The target is a STAS/SEC14 domain-containing protein from Marinoscillum: MSSSITLKDTSGQTFFFCIPIYERGIIKCTWTGNLMEISPAKEAALSIVQQLKETGYTKVIDDNRLGSGPWPDFMDWLRTDWINALLKTNLKSYAHVVSPDTNAKQPAYEIFNQTIKNVDFVTFGSYDMALNWLEEN

The starting binder is a nanobody, numbered sequentially along its chain: QVQLVESGGGLVQPGGSLRLSCVDSRSILRMSQVNWYRQAPGKERELVAALFYDDVANYADSVKGRFTISRDNAKNTVYLQMRDLKPEDTAVYYCNLFFVRGGILSPWGQGTQVTVSS

Predicted complex (target, then binder):
Amino acid sequence: MSSSITLKDTSGQTFFFCIPIYERGIIKCTWTGNLMEISPAKEAALSIVQQLKETGYTKVIDDNRLGSGPWPDFMDWLRTDWINALLKTNLKSYAHVVSPDTNAKQPAYEIFNQTIKNVDFVTFGSYDMALNWLEEN
Amino acid sequence: QVQLVESGGGLVQPGGSLRLSCVDSRSILRMSQVNWYRQAPGKERELVAALFYDDVANYADSVKGRFTISRDNAKNTVYLQMRDLKPEDTAVYYCNLFFVRGGILSPWGQGTQVTVSS
Repeated sequence: MSSSITLKDTSGQTFFFCIPIYERGIIKCTWTGNLMEISPAKEAALSIVQQLKETGYTKVIDDNRLGSGPWPDFMDWLRTDWINALLKTNLKSYAHVVSPDTNAKQPAYEIFNQTIKNVDFVTFGSYDMALNWLEEN
Repeated sequence: QVQLVESGGGLVQPGGSLRLSCVDSRSILRMSQVNWYRQAPGKERELVAALFYDDVANYADSVKGRFTISRDNAKNTVYLQMRDLKPEDTAVYYCNLFFVRGGILSPWGQGTQVTVSS
């Protein structure tokens, strides 16, 4: 049984956690909105890759409804380094869940609304619809 | 291939309304995320509205509160209802579809011209 990953900021507050859900074969990730720095955000994004490699699961639900602001350098890194790392896993379906009030900017929209090497990235405004989409695969 | 036909553009006075339509001849709309873009002369194409696969709408700040995106899956048609139109809304408007199982982006259509002037 793979363990969960919990990441905390320097004040001890959780900003990210990532849990394998055995009954569903899904990696569930949650961003709490407490983080304002790029380097810990990259560590969190890489922990998703680590969990996929350790479990062999093909599905991620990434709950970013409380996520904070656009960081251009982080988006560039996600599009290049992070996507490339994900493509070296068994990932097939990535559901990115955002708040309906979030303004989708072009760079983030492109990352989470694409298919690359048979991996589908899709954005949702509803966690339950994202979960349904993942399980209908 | 998905083919999209935009219509409903025209000349309108400031404060007026138009309803744009986009018809999907290949019937993949129900399995797609829908986007409306616009392109003014000499400017980059910009996303103005998206209707996610789960029917959650997202809008650019410049049109929020004035534009409404919707779809009618039975008619394979997407709509962009535009109200309180401003000269800055003058552009060619395009729709496209992102199919959520395999990500095939539809080809761009010819677009439909919207002109807002007195």

The site on the target combines a strand around V122, T123 and F124, loops carrying P100, Y109 and N113, and helical M129 and W133. Every structure here is predicted, and every binding outcome is computed from those structures rather than measured. Each trial mutates the parent, meaning the best binder so far.

Q: Does Q to M at position 33, with A to T at 57 and L to W at 105, improve affinity?

A: No, predicted affinity drops sharply, and the model cannot place the binder reliably. In CDR1, Q33 hydrogen-bonds to target Y109, a role methionine fills poorly. The other two positions have little or no contact, though either could contribute.

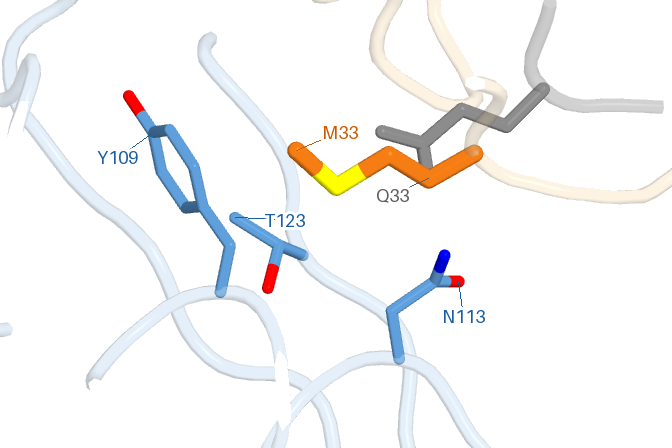
Q to M at 33 near target Y109, N113 and T123, with old side chains gray, new ones orange and target residues blue. Only one of the repeated predictions is pictured each time, with dashes for its possible hydrogen bonds; a bond that most other predictions lack is treated as absent in the text.

Q: How does Q to E at position 33 look on its own?

A: Poor; predicted binding deteriorates badly, with no dependable pose. Glutamate keeps glutamine's shape but adds a negative charge and cannot donate a hydrogen bond, which may suit target Y109's surroundings poorly.

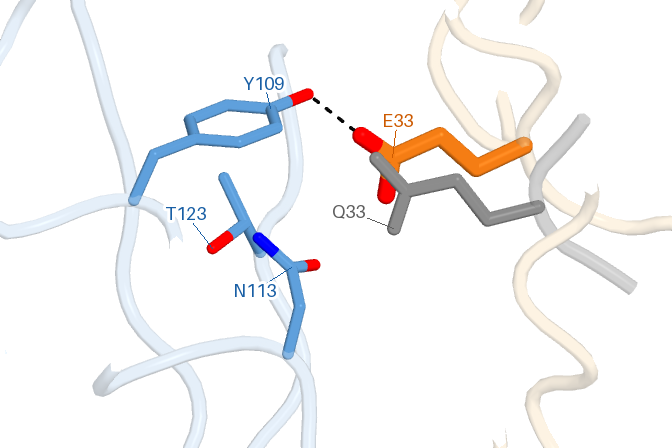
Q to E at 33 near target Y109, N113 and T123.

Q: Does L to A at position 105 make a poorer binder than the parent?

A: No, it is predicted to bind better and becomes the parent. Neither side chain steadily touches the target, but binder Q33 gains a hydrogen bond to target T123's backbone. Trimming CDR3 may help indirectly.

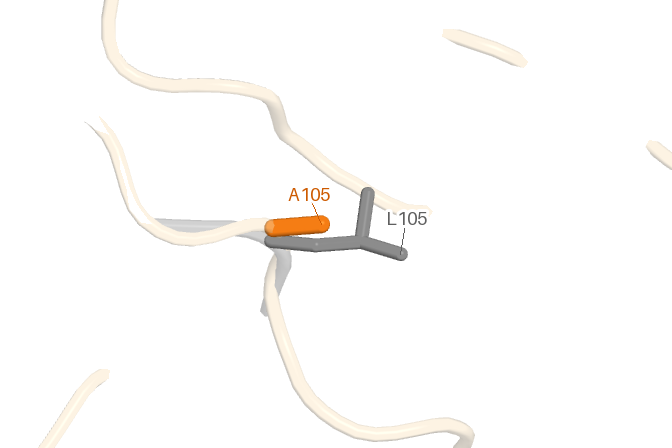
L to A at 105, with no target residue close enough to draw.

Q: Does affinity improve with F to A at position 52, V to L at 56 and G to Y at 103?

A: No, predicted affinity plunges and the pose is uncertain. In CDR2, F52 rests against target V98, Y109, T123 and F124, a surface alanine probably cannot cover. V56's contact with target G125 and G103's backbone bond to target T115 are also at stake.

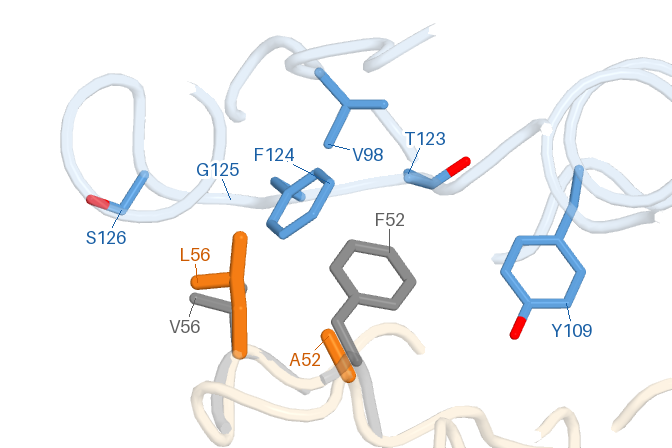
F to A at 52 and V to L at 56, overlaid on the parent's pose near target V98, Y109, F124 and G125.

Q: How do V to N at position 56, I to R at 104 and A to M at 105 look?

A: Poor; modelled binding is far weaker. N56 still meets target G125, and 104 and 105 remain without steady contacts. Binder Q33 loses its bond to target T123, perhaps because bulk returns at 105.

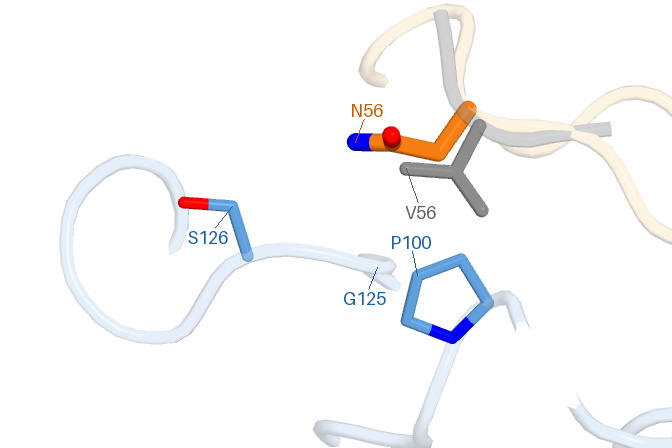
V to N at 56 near target P100, G125 and S126.

Q: Is the variant with M to I at position 31, V to G at 34 and I to E at 104 a poorer binder?

A: No, it is a better one in the model, and all three mutations carry forward. None makes steady contact, so the gain seems to come from a shifted pose. Binder Y53 now meets target V122 and forms a backbone-to-backbone hydrogen bond with T123, while binder F98 reaches target E110. Binder Q33 and N35 give up their bonds to target T123 and Y109, respectively.

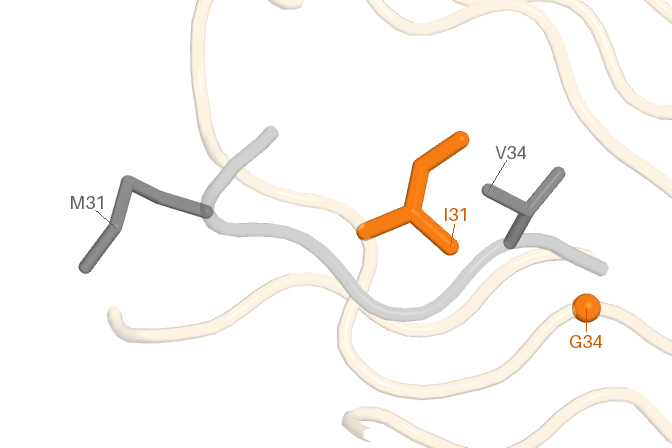
V to G at 34 and M to I at 31, with no target residue within drawing range.

Q: Do Q to S at position 33, Y to P at 53 and F to R at 98 raise affinity?

A: No, predicted affinity falls steeply as the pose moves. S33 loses glutamine's bond to target N113. P53, which has no backbone NH, loses the bond to target T123 and contact with W133. R98 forms a salt bridge with target D120, but binder R101 loses its own, so the bridge merely changes hands.

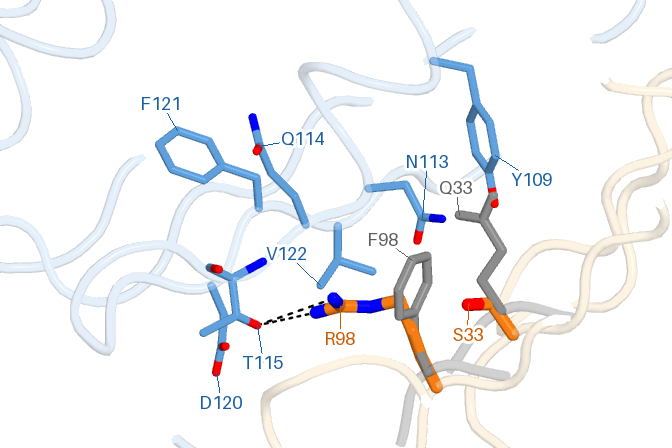
F to R at 98 and Q to S at 33 near target N113, T115 and D120, with the parent overlaid on the new pose.

Q: What is the outlook for F to E at position 52, Y to P at 53 and Y to L at 59?

A: Poor; computed binding is much worse, with no settled pose. Y59 has no steady contact, but F52 and Y53 both lie against target F124. Replacing their rings with a charge and a proline plausibly spoils that greasy fit.

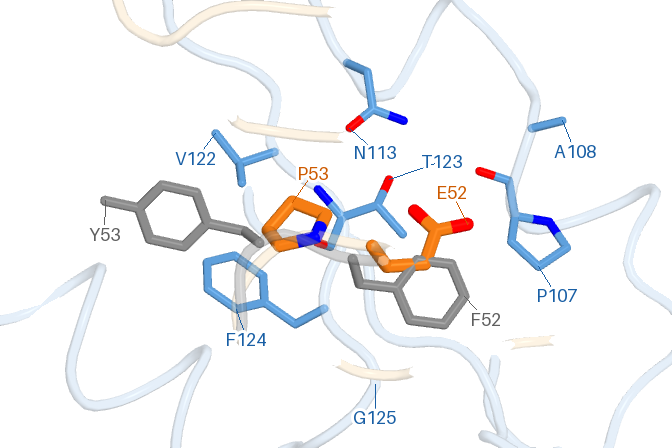
F to E at 52 and Y to P at 53, overlaid on the parent's pose near target V122, T123 and F124.

Q: Do Y to L at position 53, A to L at 57 and R to W at 101 weaken binding?

A: Yes, greatly, according to the model, which finds no trustworthy pose. Tryptophan cannot reproduce R101's salt bridge with target D120, and leucine lacks the ring Y53 lays against target V122, F124 and W133. A57 only grazes target P100.

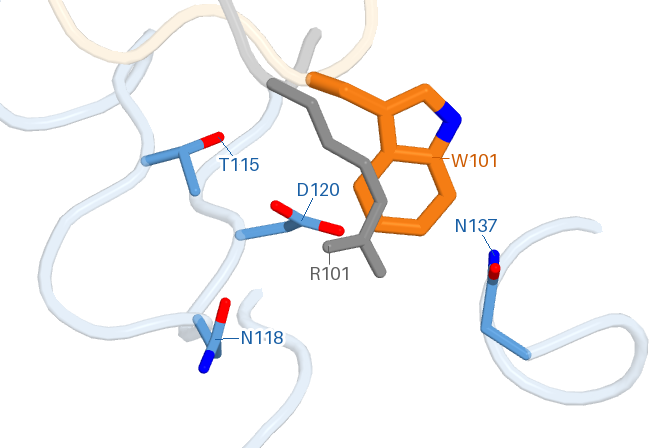
R to W at 101, overlaid on the parent's pose near target T115, D120 and N137.

Q: Does affinity improve with Q to S at position 33, Y to Q at 59 and V to T at 100?

A: Yes, predicted affinity improves, making this the parent. S33 keeps the hydrogen bond to target N113, T100 just brushes target T115, and Q59 makes no steady contact. The pose shifts, letting binder N35 nestle against target P107 and A108 and bond to A108's backbone. Serine at 33 also appeared in an unfavorable combination, so context evidently matters.

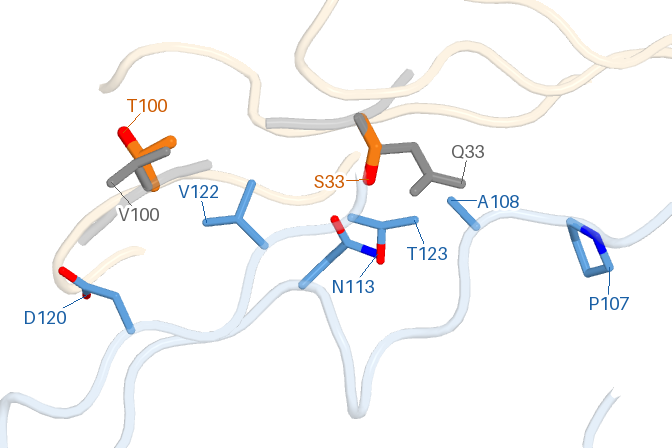
Q to S at 33 and V to T at 100 near target A108, N113 and D120.

Q: How do N to D at position 35, F to W at 52 and D to T at 54 fare?

A: Poorly; predicted binding deteriorates severely and the placement is unreliable. Aspartate lacks the amide N35 probably uses to bond to target A108, and tryptophan may crowd the space by target F124. Threonine may also miss D54's bonds to the backbone of target G125 and S126.

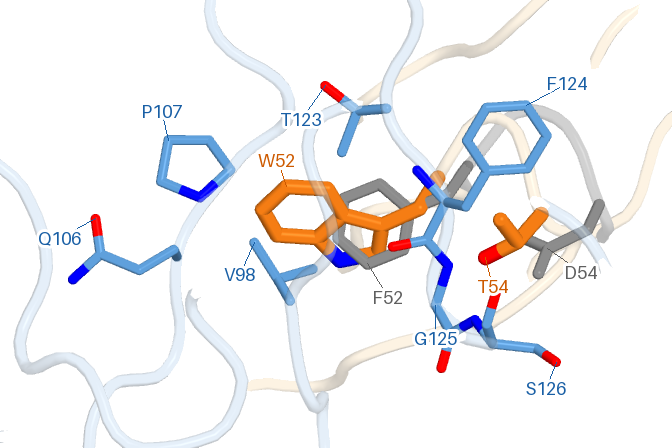
F to W at 52 and D to T at 54, overlaid on the parent's pose near target V98, F124, G125 and S126.

Q: Do S to Y at position 33, N to R at 35 and F to I at 98 give a poorer binder?

A: Yes, a far poorer one by prediction, without a convincing pose. Two small polar residues facing target N113 and A108 become bulky, while 98 loses the ring spanning target A108, Y109, E110 and N113. Crowding and lost packing are both plausible.

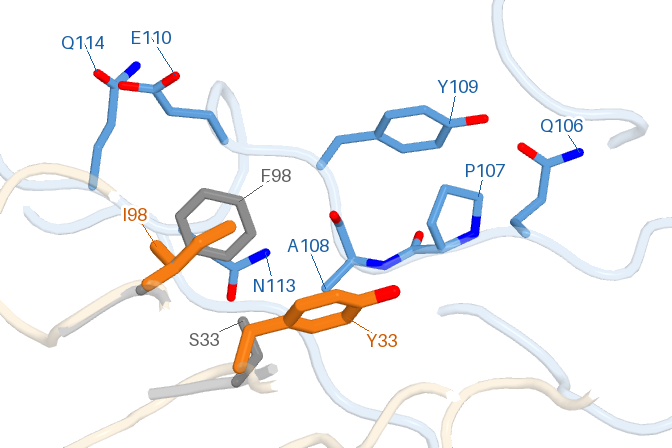
F to I at 98 and S to Y at 33, overlaid on the parent's pose near target A108, E110 and N113.

Q: Is affinity higher with S to R at position 33, V to I at 56 and A to P at 105?

A: No, computed affinity is much lower. I56 adds contact with target S126, and P105 touches target E110 as alanine does. But R33 trades the bond to target N113 for contact with A108, apparently displacing binder N35 from that loop.

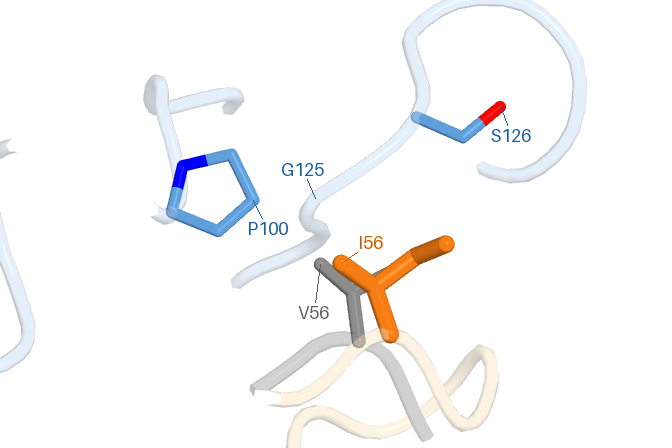
V to I at 56 near target P100, G125 and S126.

Q: How do Y to F at position 53, D to N at 54 and T to Q at 100 look?

A: Poor; predicted binding collapses, leaving the pose in doubt. Y53 loses its hydroxyl, and D54 loses a charge well suited to the backbone NH groups of target G125 and S126. T100 has only a glancing contact to lose.

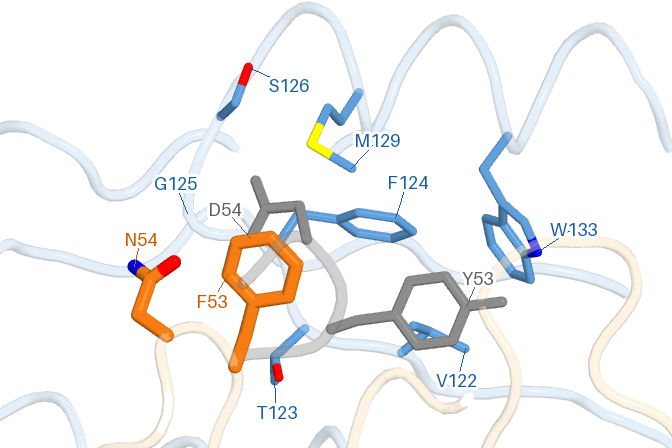
Y to F at 53 and D to N at 54 near target F124, G125 and S126.

Q: Is binding poorer with S to P at position 33, N to T at 58 and A to L at 105?

A: Yes, much poorer in the model. P33 cannot keep the bond to target N113, the backbone bond from 58 moves from target Q106 to P100, and L105 leaves target E110. In the shifted pose, binder N35 again loses target P107 and A108.

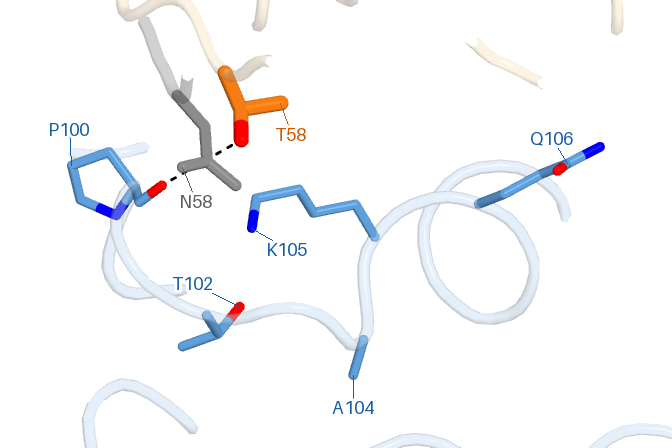
N to T at 58 near target P100, A104 and Q106.

Q: Does Y to F at position 53 alone improve affinity?

A: No, predicted affinity drops heavily, and no clear pose emerges. The contacts do not explain this: phenylalanine should manage both the packing against target V122 and F124 and the backbone bond to T123. The hydroxyl seems to matter nonetheless.

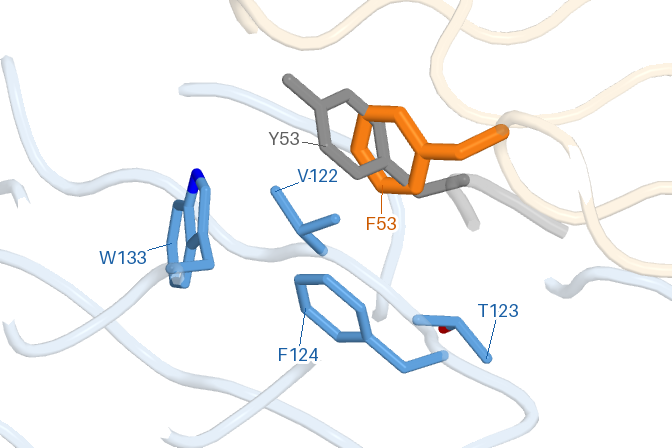
Y to F at 53, overlaid on the parent's pose near target V122, T123, F124 and W133.

Q: How do S to K at position 32, S to F at 33 and Y to V at 53 look?

A: Poor; modelled binding is far worse and the binder's position uncertain. Both serines hydrogen-bond to target N113, where larger residues may not fit, and valine offers less surface to target V122 and F124.

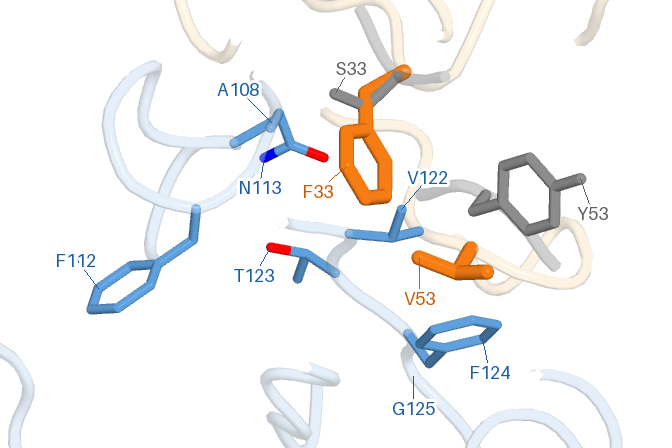
Y to V at 53 and S to F at 33, overlaid on the parent's pose near target N113, V122 and F124.

The best design carries the mutations from trials 3, 6 and 10. It has a confidently modelled interface and is predicted to bind far better than the starting nanobody: QVQLVESGGGLVQPGGSLRLSCVDSRSILRISSGNWYRQAPGKERELVAALFYDDVANQADSVKGRFTISRDNAKNTVYLQMRDLKPEDTAVYYCNLFFTRGGEASPWGQGTQVTVSS

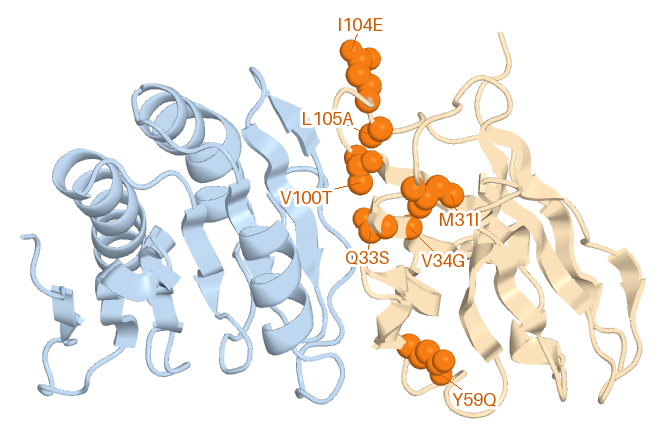
The final complex, with the target pale blue, the binder pale orange and side chains that differ from the start as orange spheres.

For this target, the predictions favor a CDR2 with phenylalanine at 52 and tyrosine at 53 against target F124, plus aspartate at 54 for the backbone of target G125 and S126. They favor small polar residues at binder positions 32, 33 and 35, facing target N113 and A108. In CDR3, they favor an aromatic ring at 98 across the target's A108 loop, arginine at 101 for target D120, and a small alanine at 105.

The clearest things to avoid are glutamate at 33 and removal of the hydroxyl at 53, each tested alone. Bulky residues at 33 and 35 and replacements at 52 or 54 also look unfavorable, though that evidence comes only from combined mutations.